Reading a minibinder interface on the anti-sigma F factor antagonist

The target is the anti-sigma F factor antagonist, a regulator of sporulation in Bacillota.

Target sequence: MILKTERQGANLIVFIDGELDLETAPLFKETIEKKLNQYESVRHLILDLEKVSFIDSSGLGAILGRYKRLSGQGGKISAIKVSQPVKRIFELSGLLKVVKIYENRQQALDNK

Starting minibinder, 90 residues: PSGAELKRMAEVAAEIKILIKKLKKRLAKSLKKVKIMKDKEKKWLLKVYISIAKNLIKAYPNVKKMNEEDRQTFKRLIARNIYFMKVLFG

Predicted structure:
Amino acid sequence: MILKTERQGANLIVFIDGELDLETAPLFKETIEKKLNQYESVRHLILDLEKVSFIDSSGLGAILGRYKRLSGQGGKISAIKVSQPVKRIFELSGLLKVVKIYENRQQALDNK
Amino acid sequence: PSGAELKRMAEVAAEIKILIKKLKKRLAKSLKKVKIMKDKEKKWLLKVYISIAKNLIKAYPNVKKMNEEDRQTFKRLIARNIYFMKVLFG
Repeated sequence: MILKTERQGANLIVFIDGELDLETAPLFKETIEKKLNQYESVRHLILDLEKVSFIDSSGLGAILGRYKRLSGQGGKISAIKVSQPVKRIFELSGLLKVVKIYENRQQALDNK
Repeated sequence: PSGAELKRMAEVAAEIKILIKKLKKRLAKSLKKVKIMKDKEKKWLLKVYISIAKNLIKAYPNVKKMNEEDRQTFKRLIARNIYFMKVLFG
């Protein structure tokens, strides 16, 4: 799994290449926690899932953990470029209650 | 659909039914274990898996409306949830 981050004001954009699972969830968690500690003004986490083919329960837990932290600070999580299989995972797991899906970065950025 | 396709669809549906039964049993065990756990971080993670398991069970009645790709995704997600609940928390 490869992670890249980009900060744009109150938005933290995370690019994920690979599966988000038991092996990769710790790096995902650690990377985002470091950025949130470094940039206390971040309120919107945007997950770019273009290169993500599957997310299992460990990955869903890692996303929910970031949501729990952000929502406690008045923040939110969005996802962009979500494949149909991953969208089904969000639907089946109940994650759409807390993660809003947009088609692209600009739509997510405009909906602060 | 061909006869081979219909047979494969029936096999996947049977697999999902078995996995849902296993998930329900694992959920019952996990609900009991979560009440007595003292490790705050592990307890929270088990609560996450319990929540996901409940949503998967709730979604199961709609399996007949799923296309084949969605059924495979559903099957894989159920299996992974059972695995993590079993391996991590017994």

The site on the target combines a polar stretch, D56, S57 and S58, with hydrophobic side chains such as L22, F54, L60, L64, I89 and L92, and charged neighbours including E19, K29 and R88. The binder meets it with its second and third helices. Every structure and binding outcome here comes from computation rather than experiment.

We begin with Y49H, and once it is introduced, the predicted interaction strengthens greatly. In binder helix 2, the tyrosine rests against target S57 and S58, whereas histidine stays on S57 and hydrogen-bonds to it. The smaller polar ring probably matches the serine better. This variant becomes the working design.

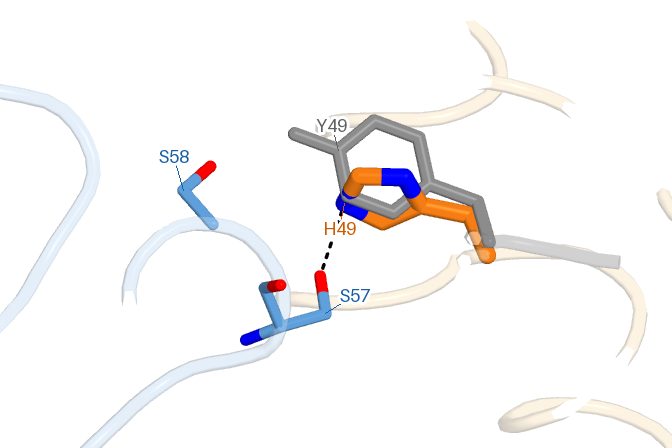
Y49H beside target S57 and S58, with the old side chain gray, the new one orange and target residues blue. Here and below, any dashes link polar atoms that lie close in one sampled model; the description keeps to bonds found in a majority of the models.

H49L/R80N on the target: a probable large impairment. Leucine cannot hydrogen-bond to target S57, and in binder helix 3 the neutral asparagine touches target D56 without arginine's salt bridge. Binder R76 also loses its bridge to target E19. Either change could be responsible.

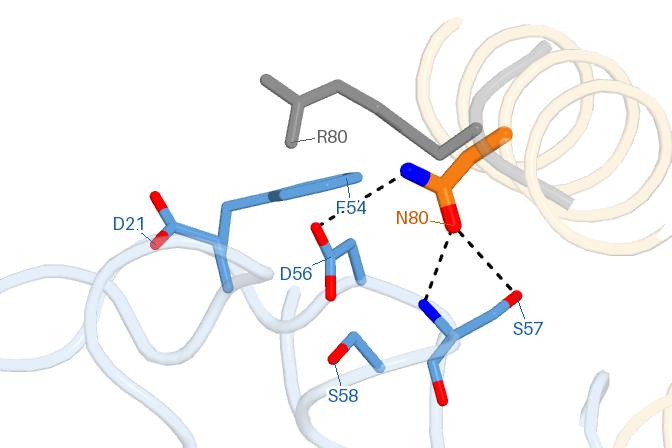
R80N near target F54, D56 and S57.

As far as predicted binding goes, E41Y is detrimental. The helix 2 glutamate forms a salt bridge with target K29, which tyrosine only grazes. New contacts with target L22 and E23 elsewhere apparently do not repay the lost charge pair.

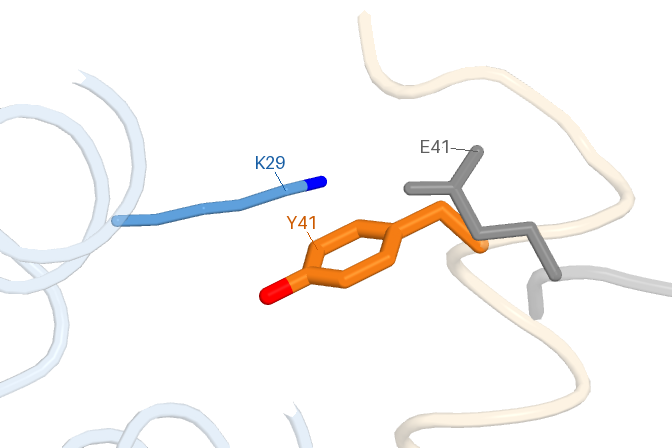
E41Y beside target K29.

Judged against the working design, E41R/L56G has a far looser modelled hold. Arginine puts a positive charge near target K29, likely turning attraction into repulsion, while glycine removes the helix 2 side chain lying against target L92. Their separate costs are unknown.

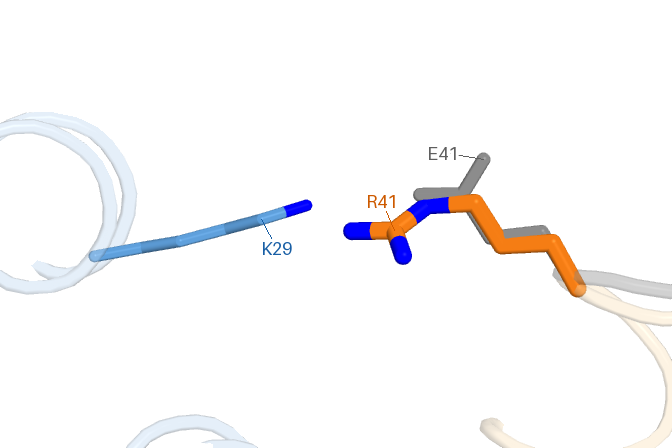
E41R beside target K29.

The model suggests that F74L/N81Y, both in helix 3, leaves affinity lower than before. Leucine keeps phenylalanine's contact with target L92. Tyrosine presses on target S57, which asparagine only brushed, and binder H49 loses its hydrogen bond there, so the ring may be crowding the serine.

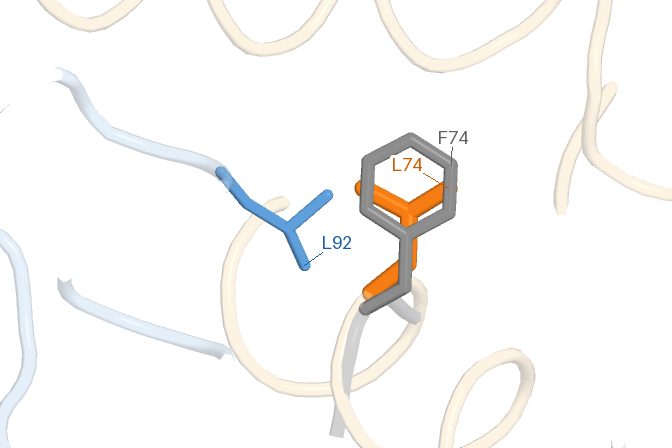
F74L beside target L92.

Once A59M/R76V is introduced, the computed interaction weakens. Methionine in helix 2 reaches target L92 better than alanine does. Valine in helix 3 stays against target F54 but forfeits the salt bridge to target E19, a loss that may outweigh the added packing.

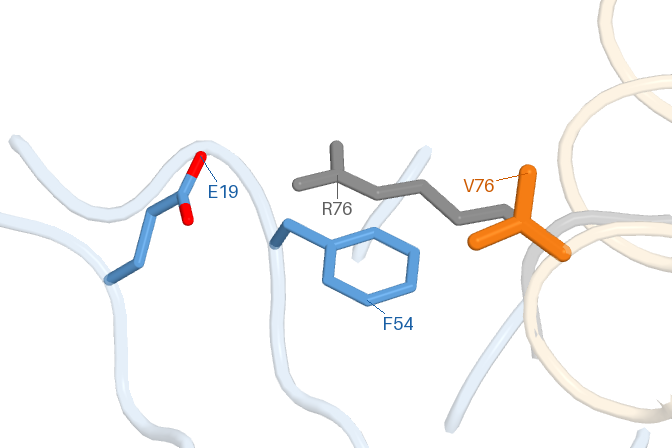
R76V with target E19 and F54.

L77Y/R80G on the target: a probable severe impairment. Binder L77 lies against target D56 and I89, and binder R80 pairs with that same aspartate. The variant cannot be placed reliably on the target, so there are no new contacts to interpret.

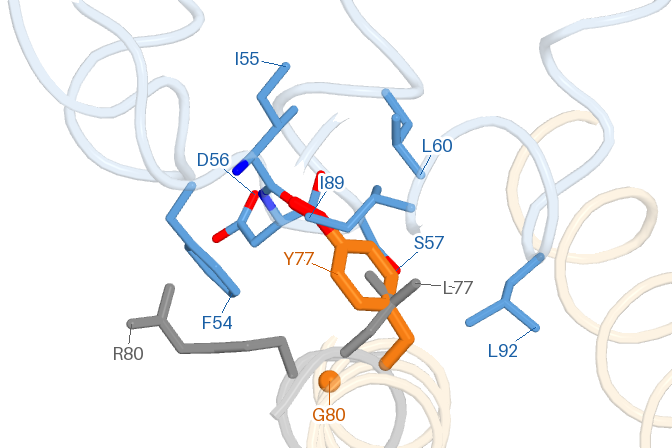
L77Y/R80G with target residues including D56, L60 and I89.

For predicted binding, L56H/F84L is highly detrimental. Histidine trades hydrophobic contact with target L92 for a hydrogen bond to target S93. In helix 3, leucine keeps target L22 but loses S58. New polar contacts, here and elsewhere, seem a poor substitute for the packing.

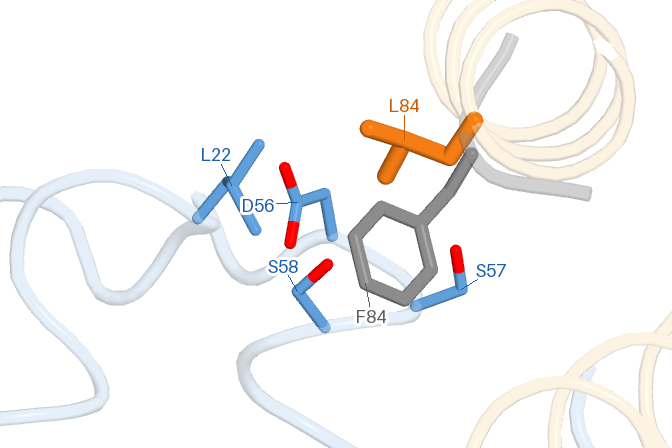
F84L near target L22, D56 and S58.

Against the working design, the expected hold of M66L/F74N is much looser. The loop leucine settles on target R88, which methionine hardly reached, and asparagine still meets target L92. The contacts reveal little, though a small polar amide is plausibly a poor partner for a leucine.

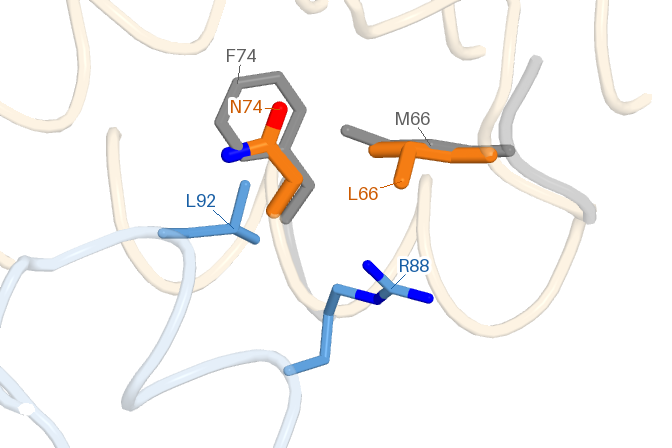
M66L/F74N with target R88 and L92.

The model suggests that E69K/F74I leaves affinity far lower. Lysine in helix 3 gives up a glancing contact with target P85, and isoleucine remains on target L92. The contacts do not explain the drop; charge reversal or isoleucine's branched shape might contribute.

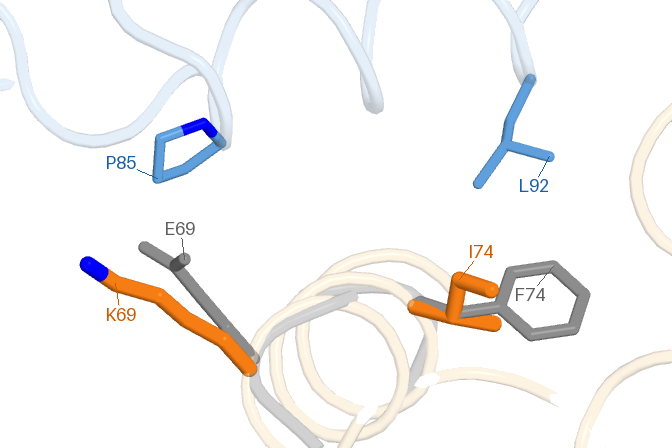
E69K/F74I with target P85 and L92.

Once E69Q/F84Y is introduced, the predicted interaction strengthens greatly. Glutamine sits more fully against target P85. Tyrosine preserves the ring's contacts with target L22 and S58 while adding hydrogen bonds to target D56 and the L22 backbone. The hydroxyl is an attractive explanation, but this round does not isolate it. Both changes join Y49H in the working design.

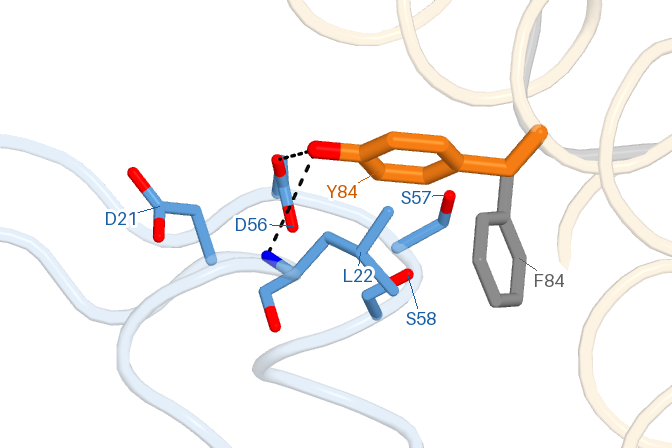
F84Y among target L22, D56, S57 and S58.

E68L/Y84N on the target: a probable improvement. Position 68 in helix 3 has no lasting target contact before or after. Asparagine surrenders the contacts with target L22 and hydrogen-bonds to target D56, S57 and S58. A compact amide seems well suited to this polar stretch, although L68 could help indirectly. Both changes are carried forward.

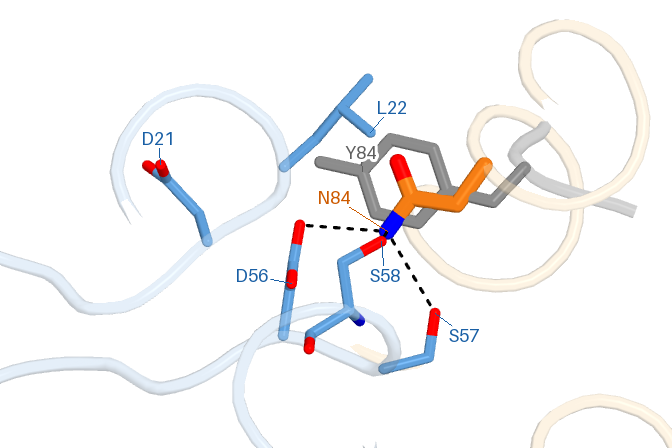
Y84N among target L22, D56, S57 and S58.

As far as modelled binding goes, L77W/N81Y is strongly detrimental. Tryptophan extends leucine's reach to target F54, S57 and L60 and hydrogen-bonds to the target I55 backbone. Tyrosine stays on target S57, but binder I52 loses contact with it. Together the rings may overfill the space.

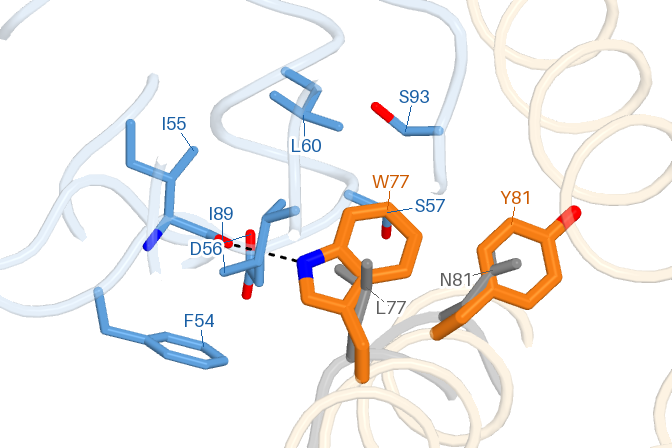
L77W/N81Y with target residues including F54, I55, S57 and L60.

Judged against the working design, D70E/L77Y has a looser predicted hold. Glutamate in helix 3 keeps the charge yet loses the salt bridge to target R88. Tyrosine spreads onto target F54 and L60 and hydrogen-bonds to S93, while binder N55 and L56 lose packing against target S93 and L92. The ring may be displacing its neighbours.

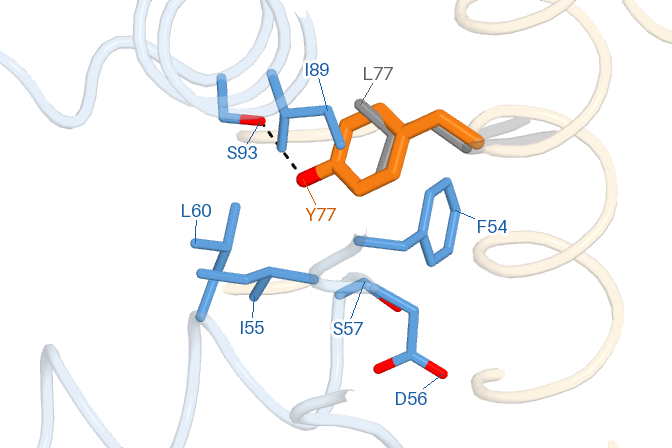
L77Y with target residues including F54, L60, I89 and S93.

The model suggests that D70T/Y83W leaves affinity about where it was. Threonine touches target R88 without a salt bridge, and tryptophan in helix 3 largely loses tyrosine's contact with target L22. Neither interaction appears essential, and the working design stays as it is.

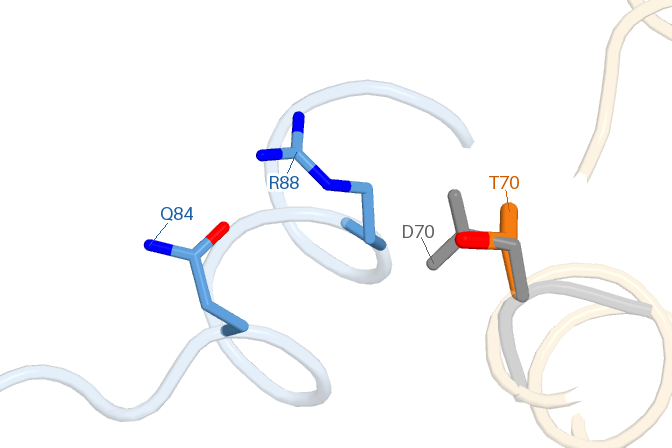
D70T near target Q84 and R88.

Once F74L is introduced alone, the predicted interaction persists essentially unaltered. Leucine covers target L92 as phenylalanine does, so aromaticity seems unnecessary. This points to N81Y as the burden in F74L/N81Y, although that round used an earlier working design. F74L is not kept.

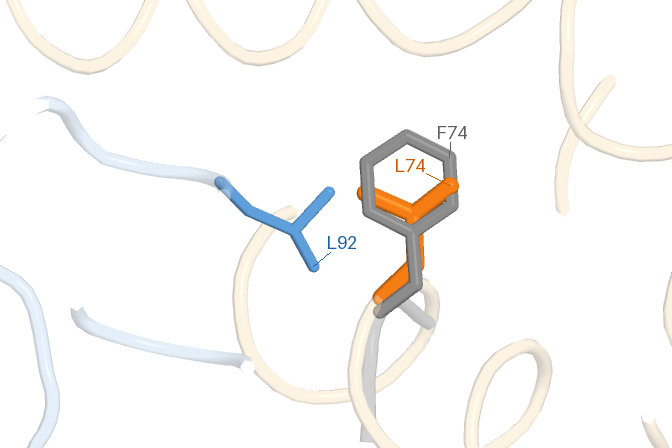
F74L beside target L92.

I78L/Y83K on the target: a probable wash, and neither change is retained. Position 78 in helix 3 makes no persistent target contact with either side chain. Lysine lets go of target L22, again suggesting that binder Y83 contributes little.

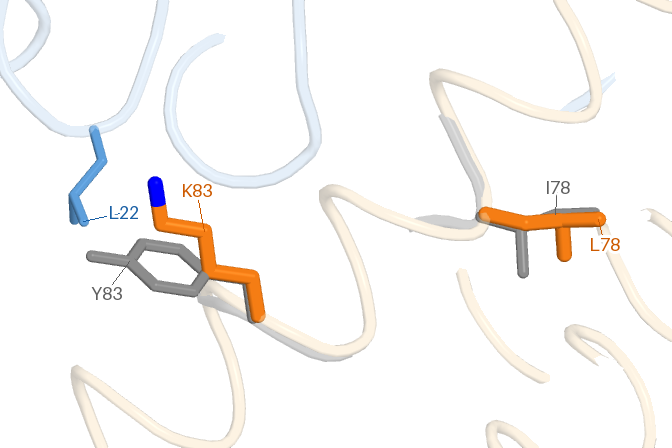
I78L/Y83K with target L22.

As far as predicted binding goes, F74Y/R80K is about neutral, and it is not adopted. Tyrosine still lies on target L92. Lysine touches target D56 but lacks arginine's salt bridges to target E23 and D56 and its contact with F54. A nearby positive charge may be enough.

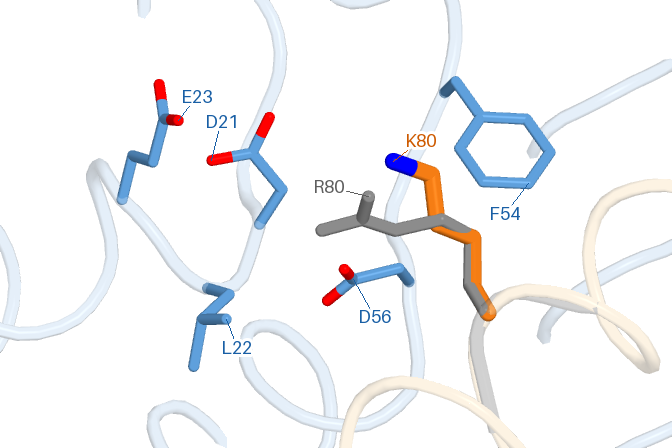
R80K near target E23, F54 and D56.

The best design of the series carries Y49H/E68L/E69Q/F84N. It is predicted to bind far better than the start, with a confidently modelled interface.

Its sequence: PSGAELKRMAEVAAEIKILIKKLKKRLAKSLKKVKIMKDKEKKWLLKVHISIAKNLIKAYPNVKKMNLQDRQTFKRLIARNIYNMKVLFG

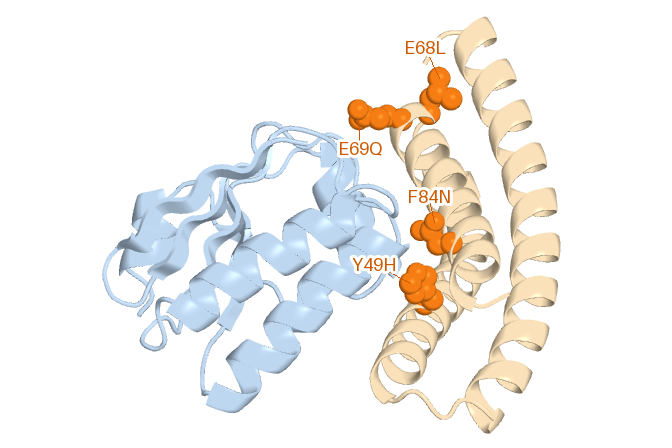
The whole final complex, target pale blue and binder pale orange, with side chains that differ from the start as orange spheres.

What does this target want from a binder? At target D56, S57 and S58, the predictions favor well-placed hydrogen bonding: histidine at binder position 49, supported by a single change, and asparagine or tyrosine at 84, supported only by paired changes. They also favor complementary charge, with binder E41 facing target K29, binder R76 facing target E19, and arginine or lysine at 80 near target D56.

For the hydrophobic surface, they favor keeping binder L56 on target L92, binder L77 on target I89, and phenylalanine, leucine or tyrosine at 74. Binder W44, V48, I52, N55 and T73 also line the interface, but are never varied. Binder positions 78 and 83 look tolerant, and 70 appears to accept threonine.

The predictions argue against removing or reversing the charge at binder position 41. Less certainly, since these changes come in pairs, they disfavor large rings at 77 and 81, glycine or histidine at 56, asparagine or isoleucine at 74, and uncharged residues at 76 and 80. Overall, they favor side chains that match the local chemistry and leave room for their neighbours.